# Antibody contacts with the regulatory protein ArsR

The target is the regulatory protein ArsR: MEQVNAILALAALAQSTRLETFRLLVRHEPDGLPAGDIARALAVPHNTMSTHLNILARAGLVSSERRSRLIVYRADVSRLRDLTLFLVQDCCGGNADLCAPLVEALNPCRSSEKVAP

The starting antibody Fv, numbered sequentially along each chain: VH: EVQLVQSGAEVKKPGASVKVSCKASGYTFNLHIMHWVRQAPGQGLEWIGGIKPEYGNSKYRRKFQGRVTMTADTSTSTVYMELSSLRSEDTAVYYCTRLAVSFFGDFLDYWGQGTLVTVSS VL: DVQVTQSPSSLSASVGDRVTITCRSSQSISYYPGGVDLSWYLHKPGKAPQLLIYGVSRRASGVPDRFSGSGSGTDFTLTISSLQPEDFATYYCLQDYLGTLTFGQGTKVEIK

Modelled complex:
Amino acid sequence: MEQVNAILALAALAQSTRLETFRLLVRHEPDGLPAGDIARALAVPHNTMSTHLNILARAGLVSSERRSRLIVYRADVSRLRDLTLFLVQDCCGGNADLCAPLVEALNPCRSSEKVAP
Amino acid sequence: EVQLVQSGAEVKKPGASVKVSCKASGYTFNLHIMHWVRQAPGQGLEWIGGIKPEYGNSKYRRKFQGRVTMTADTSTSTVYMELSSLRSEDTAVYYCTRLAVSFFGDFLDYWGQGTLVTVSS
Amino acid sequence: DVQVTQSPSSLSASVGDRVTITCRSSQSISYYPGGVDLSWYLHKPGKAPQLLIYGVSRRASGVPDRFSGSGSGTDFTLTISSLQPEDFATYYCLQDYLGTLTFGQGTKVEIK
């Protein structure tokens, strides 16, 4: 990921509604949500929600697709991965002790296969 | 540090309205939805609705649509819930509660002390 | 409207018992599969409700580790591994579906 694209992604997330929108869409992967459902979930006026979704889309953080009569938005998980790699890639420059805890901390999304009582 | 302080108990007659206040402190008031939840005697918890103070936008449980209005005053960090056309079944303790947003889901992390509203003839 | 059903409605148990409370959501629509946001609350008379578990299985700060949550899809459980005298309360699950909140009807836990 180029630095200019990382700055654009960070700038797009530097607002409360846009941050909440992105996190909500991540939780709703892989299905995504229509704009109206996002606006309802976050208690945000529809016109305001559309503006925020456009900003997130221009930063490559969300995408949209037509499903029947609805436009559905999804978080771009690959952009999230690329941004995360950009932020942490330099901490691995010869200091394995620094990176190992970060890698372990970034794996909270464990498979359900590990949920044995 | 986070505190939600509600207005005092109220006694109302059927057909009247009640307005309950919830004053927030210790956090950024505009960034959190405030929900209202009630418990009638012998009953469970019931969600009434919520408001986002940043936008003043609100949503209500269908059962209350048309009888409830929620407002926020950002200058005093206070949310109000007004319930009109009161009936005896509206007798309950009314709570304000803050929605916390997290990566792993949303939850109600802080609650007001509750306001008893009694509707009797 | 989403319906959330808890069972049992009440139970009696002794100190040290393992207690399991279940919460079933009617929300398993194909349009939004798996979008269930579920939390658990403890409520004692004369006090405000208290958060125990959020995100199905995550304990809130200060909640003892005898409390655990699990589940997926439409079926969720709260487990108290070793019941203590202070655990006498009514327990509620809460589903947050797209900003619409639905409580279960509650489970009253009485200590014998």

Nothing here has been assayed: all structures and effects on binding are a model's predictions.

## The loops around target Arg27

The first variant carries light-chain Y32F+D37P, and computed binding stays about level with the start. In CDR-L1, Asp37 forms a salt bridge with target Arg27, which proline cannot keep. Light-chain Phe32 gains a backbone hydrogen bond to that arginine, where tyrosine had no stable contact, and the pose shifts, bringing CDR-L3 against target His28. Gains and losses appear to cancel. The start remains the reference, the best design so far, on which each variant is built.

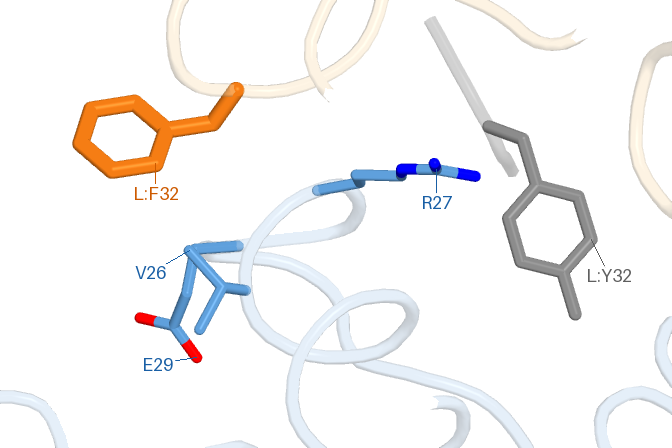
Light-chain Y32F near target Val26, Arg27 and Glu29, with the old binder overlaid on the new pose (old side chain gray, new orange, target residues blue). Throughout, dashed lines are the polar contacts of just the one model drawn; the text counts only contacts that most of the models share.

With heavy-chain D106F plus light-chain Y97D, computed binding goes up sharply. Position 106 in CDR-H3 trades a salt bridge with target Arg27 for packing against target Leu24 and Leu42, nonpolar partners that suit an aromatic ring. Light-chain position 97 has no stable contact before or after. The new packing is a plausible cause, but neither mutation is tested alone. This variant becomes the reference.

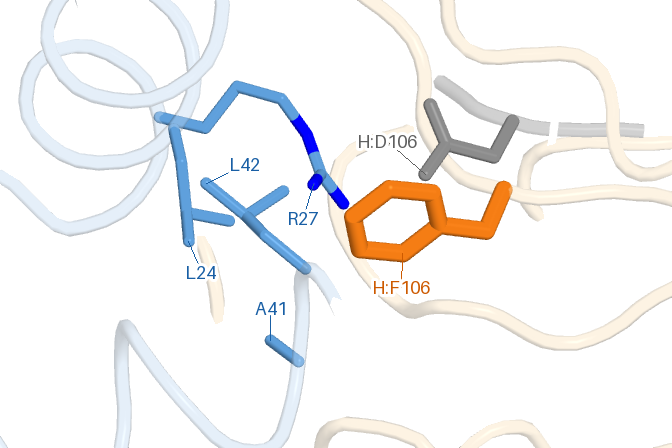
Heavy-chain D106F beside target Leu24, Arg27, Ala41 and Leu42.

## The heavy chain along target Leu42 to Pro45

Heavy-chain K52N sends computed binding up. In CDR-H2, Lys52 forms a salt bridge with target Glu20; the shorter asparagine instead hydrogen-bonds to the backbone of target Leu42 and still rests on Ala43. Heavy-chain Phe106 loosens its hold on both leucines. A short neutral side chain may fit here at less cost than a flexible, charged one that must shed water. Asn52 joins the reference.

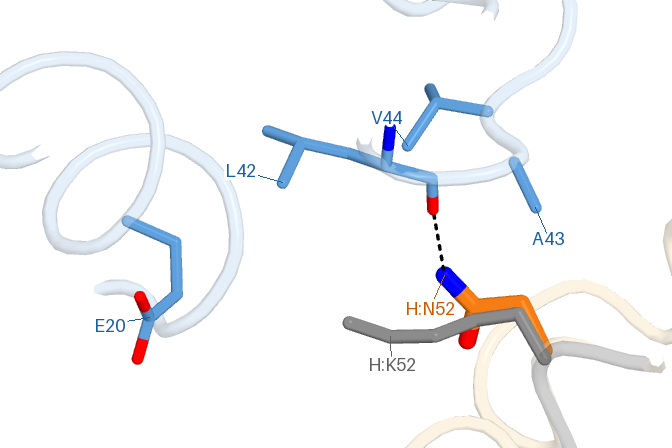
Heavy-chain K52N with target Glu20, Leu42, Ala43 and Val44.

After heavy-chain I33Y, computed binding goes down steeply. Ile33 in CDR-H1 lies against target Leu42 and Ala43. The variant cannot be placed reliably, so its contacts are unknown, though tyrosine may be too large for this spot. The reference keeps isoleucine.

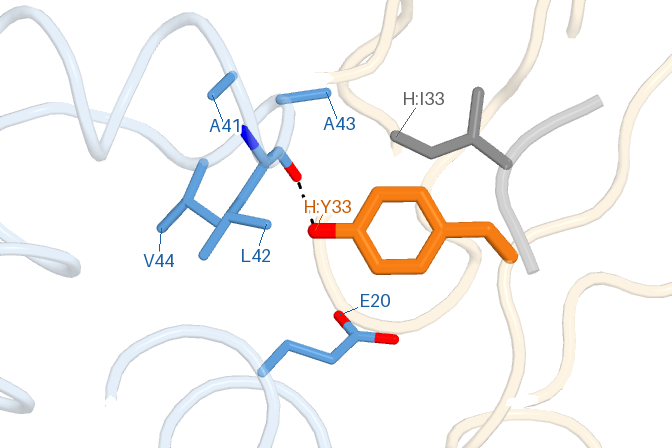
Heavy-chain I33Y with target Glu20 and Ala41 to Val44.

Heavy-chain Y55P+F106M takes computed binding far down. In the reference, Tyr55 of CDR-H2 hydrogen-bonds to target Thr17 and His52 and packs against Thr17, Val44, Pro45 and Thr48, while heavy-chain Phe106 only grazes the target. No dependable pose emerges. Proline lacks both the aromatic ring and the hydroxyl and may distort the loop, but its effect cannot be separated from methionine's. Neither is kept.

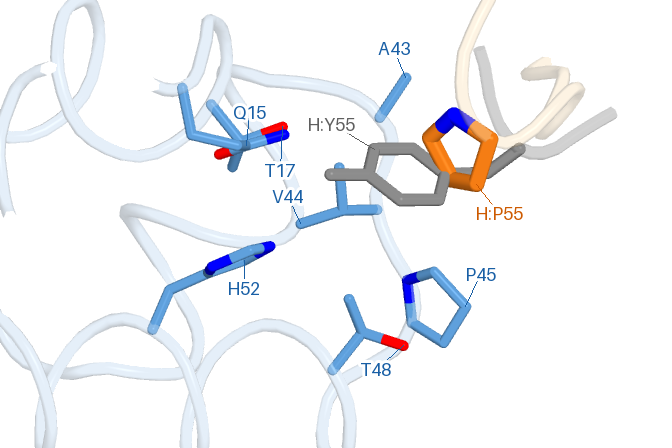
Heavy-chain Y55P with target Thr17, Val44, Pro45, Thr48 and His52.

For heavy-chain Y55K+V101R, computed binding goes down by a wide margin. Again the bound arrangement is uncertain. Lysine probably cannot reproduce the tyrosine's flat packing surface, and arginine adds bulk and charge to CDR-H3 where valine had no lasting contact. Either could be responsible, and the reference stands.

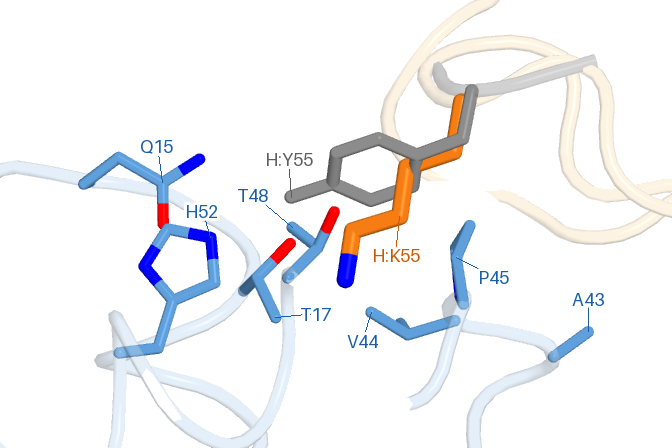
Heavy-chain Y55K, overlaid on the earlier design's pose, with target Thr17, Val44, Pro45 and His52.

Pairing heavy-chain N57G with light-chain P33R brings computed binding down. Asn57 in CDR-H2 hydrogen-bonds to the backbone of target Ala43 and packs against Ala43 and Pro45; glycine merely brushes Ala43. In CDR-L1, Pro33 touches target Asp31, whereas arginine finds no regular partner. Both losses may contribute, and the pair is set aside.

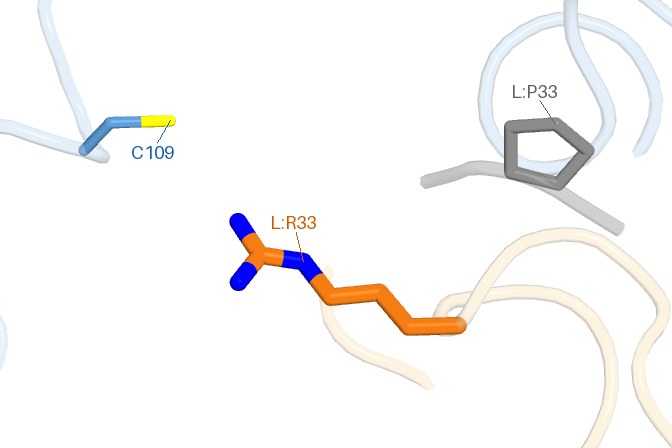
Light-chain P33R with target Cys109, the old binder overlaid on the new pose.

## The target helix bearing Thr17 and Glu20

With heavy-chain V101S+F106Y, computed binding goes up. Each mutation adds a hydroxyl to CDR-H3, and both new residues hydrogen-bond to target Glu20, which their predecessors did not engage. Heavy-chain Tyr106 also packs against target Glu20, Leu24 and Arg27. Supplying the carboxylate with neutral donors seems to outweigh the loss of the salt bridge between light-chain Asp37 and target Arg27. The mutations enter the reference together, their separate shares unknown.

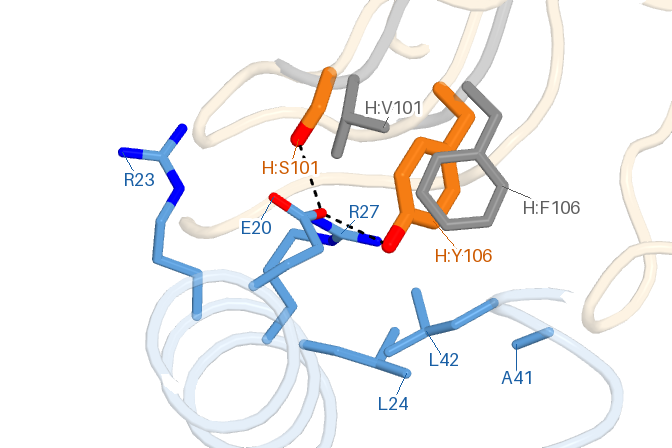
Heavy-chain V101S+F106Y with target Glu20, Arg23, Leu24 and Arg27.

Heavy-chain Y55A moves computed binding down. Alanine still touches target Val44 but gives up the hydrogen bonds to Thr17 and His52 and the packing against Pro45 and Thr48. Nearby, heavy-chain Asn57 loses its bond to the target backbone. This single mutation suggests that the tyrosine matters because it spans the target's loop and flanking helices. It stays in the reference.

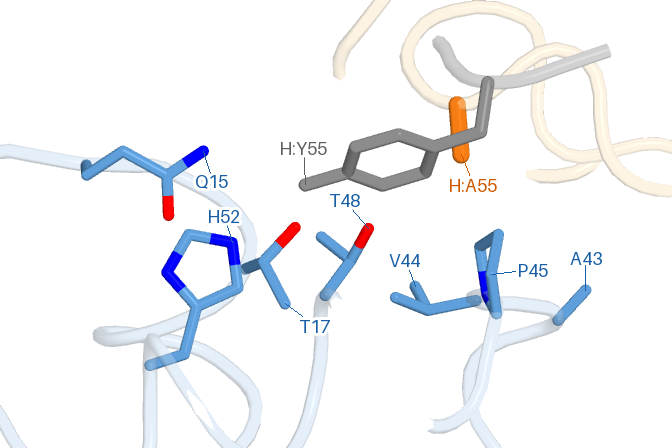
Heavy-chain Y55A with target Thr17, Val44, Pro45, Thr48 and His52.

## The target surface from Arg27 to Ala41

Light-chain G35L+L98I leaves computed binding essentially unchanged. Position 35 in CDR-L1 only skims target Arg27 with either residue. In CDR-L3, Ile98 retains leucine's contacts with target Asp37 and Arg40 but loses those with Leu33 and Ala41. The contacts do not explain why this costs so little. The reference is retained.

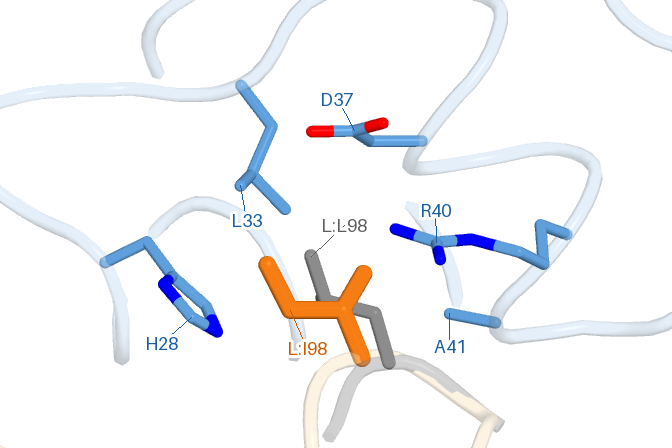
Light-chain L98I with target Leu33, Asp37, Arg40 and Ala41.

On introducing heavy-chain G105E, computed binding goes down. The glycine lightly touches target Arg27, and glutamate makes no stable contact. Elsewhere in CDR-H3, Ser101 loses its bond to target Glu20, Ser102 its bond to target Arg27, and Tyr106 its packing against target Leu24, although heavy-chain Phe104 now engages the arginine. Glycine may permit a loop shape that positions its neighbors, and the reference keeps it.

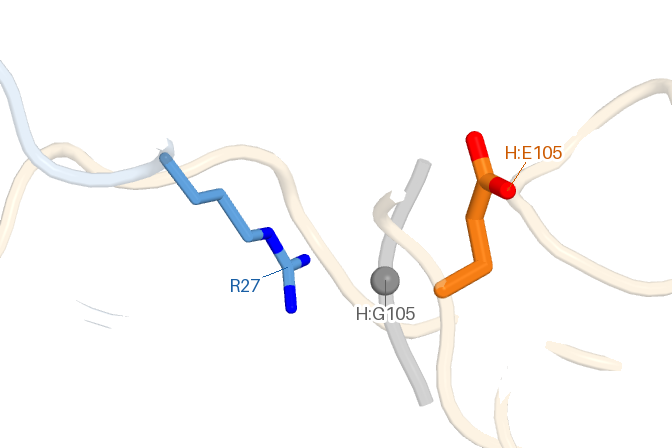
Heavy-chain G105E beside target Arg27.

## Either side of the target's Ala43 loop

The variant with heavy-chain Y55D+N57G sees computed binding go down. Aspartate preserves a hydrogen bond to target Thr17 and packing against Val44 and Thr48, but no longer reaches His52 or Pro45. Glycine again forfeits the bond to the backbone of target Ala43. The smaller residues apparently cover this surface less well, and neither is carried forward.

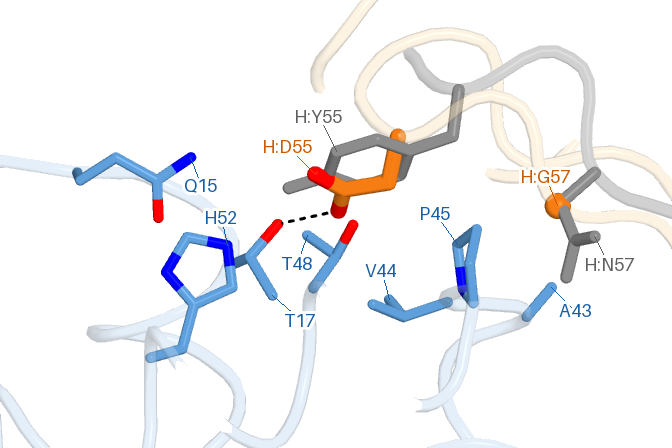
Heavy-chain Y55D+N57G with target Thr17, Ala43, Pro45 and His52.

Under light-chain G34E+L98Y, computed binding goes down. Tyr98 in CDR-L3 keeps leucine's packing and adds a hydrogen bond to target His28, but the bonds from light-chain positions 98 and 100 to target Arg40 disappear. Glu34 in CDR-L1 loses glycine's faint contact with target Arg27. The cost could lie around Arg40 or in replacing a flexible loop glycine. The reference is unchanged.

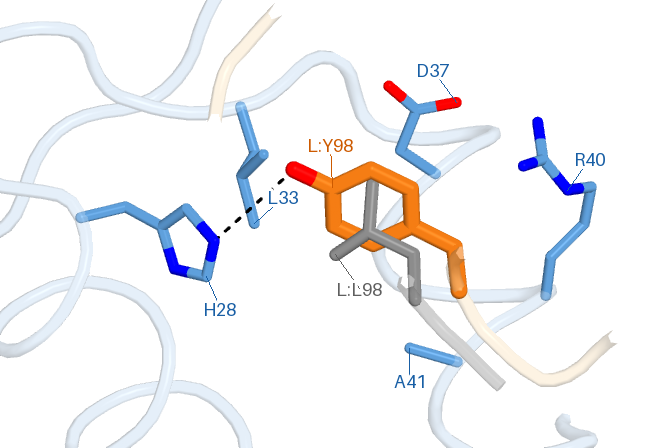
Light-chain L98Y with target His28, Leu33, Asp37, Arg40 and Ala41.

Heavy-chain Y55A+S101Y drives computed binding down sharply. Alanine sheds the same contacts as before, while heavy-chain Tyr101 leans on target Glu20 without serine's hydrogen bond. Since Y55A alone costs less against this same reference, S101Y appears to add to the penalty, perhaps because its hydroxyl sits too far out to meet the carboxylate. Both are dropped.

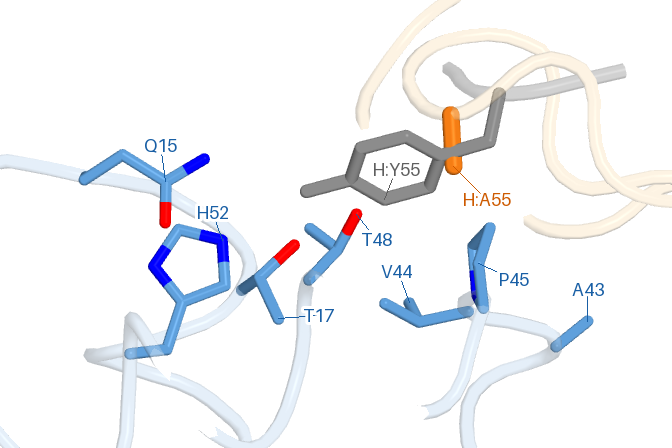
Heavy-chain Y55A with target Thr17, Ala43 to Pro45, Thr48 and His52.

With heavy-chain N57Y+S101E, computed binding goes down. Tyrosine lies along target Ala43, Val44 and Pro45 but lacks asparagine's hydrogen bond to the backbone. Glutamate replaces a donor to target Glu20 with a nearby negative charge, and heavy-chain Tyr106 stops packing against that residue. Repulsion and lost hydrogen bonds are likely contributors, and the reference holds.

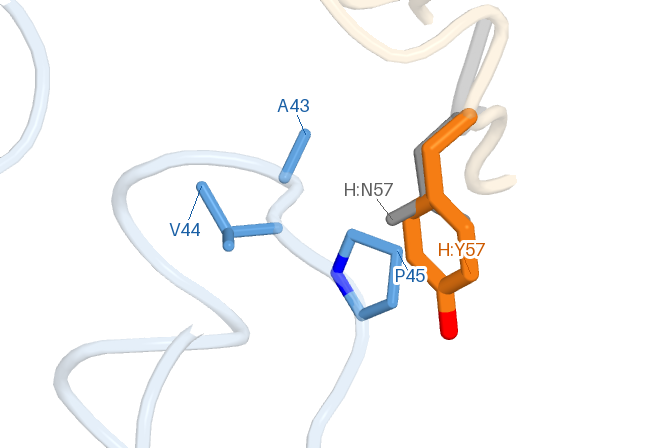
Heavy-chain N57Y with target Ala43, Val44 and Pro45.

## The whole interface

The best design carries heavy-chain K52N+V101S+D106Y and light-chain Y97D, and its computed binding is far above that of the start.

Its sequence: VH: EVQLVQSGAEVKKPGASVKVSCKASGYTFNLHIMHWVRQAPGQGLEWIGGINPEYGNSKYRRKFQGRVTMTADTSTSTVYMELSSLRSEDTAVYYCTRLASSFFGYFLDYWGQGTLVTVSS VL: DVQVTQSPSSLSASVGDRVTITCRSSQSISYYPGGVDLSWYLHKPGKAPQLLIYGVSRRASGVPDRFSGSGSGTDFTLTISSLQPEDFATYYCLQDDLGTLTFGQGTKVEIK

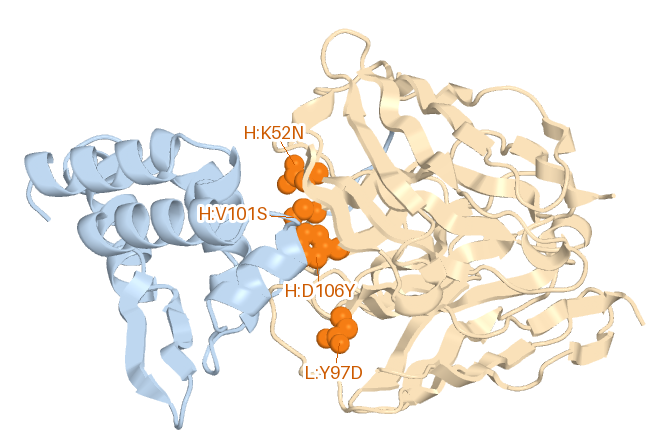
The final complex, target pale blue and binder pale orange, with side chains that differ from the start as orange spheres.

The predictions favor a heavy chain that follows the target from Leu42 to Pro45: a compact nonpolar Ile33, short amides at Asn52 and Asn57 that bond to the target backbone, and Tyr55, which combines ring packing with hydrogen bonds to target Thr17 and His52. In CDR-H3, they favor a small hydroxyl donor at 101 together with an aromatic one at 106, both facing target Glu20, and glycine at 105. On the light chain, Asp97, Leu98 and Thr100 hydrogen-bond with target Arg40, and the leucine also covers target Leu33, Asp37 and Ala41.

The predictions disfavor tyrosine at heavy-chain 33, removal of the ring at 55, and glutamate at 105. Bulky or charged residues at heavy-chain 101, replacements for heavy-chain Asn57 and tyrosine at light-chain 98 also fare poorly, though each appears only in paired mutations. Salt bridges need not be preserved for their own sake: those of the starting design give way to hydrogen bonds and packing as computed binding goes up.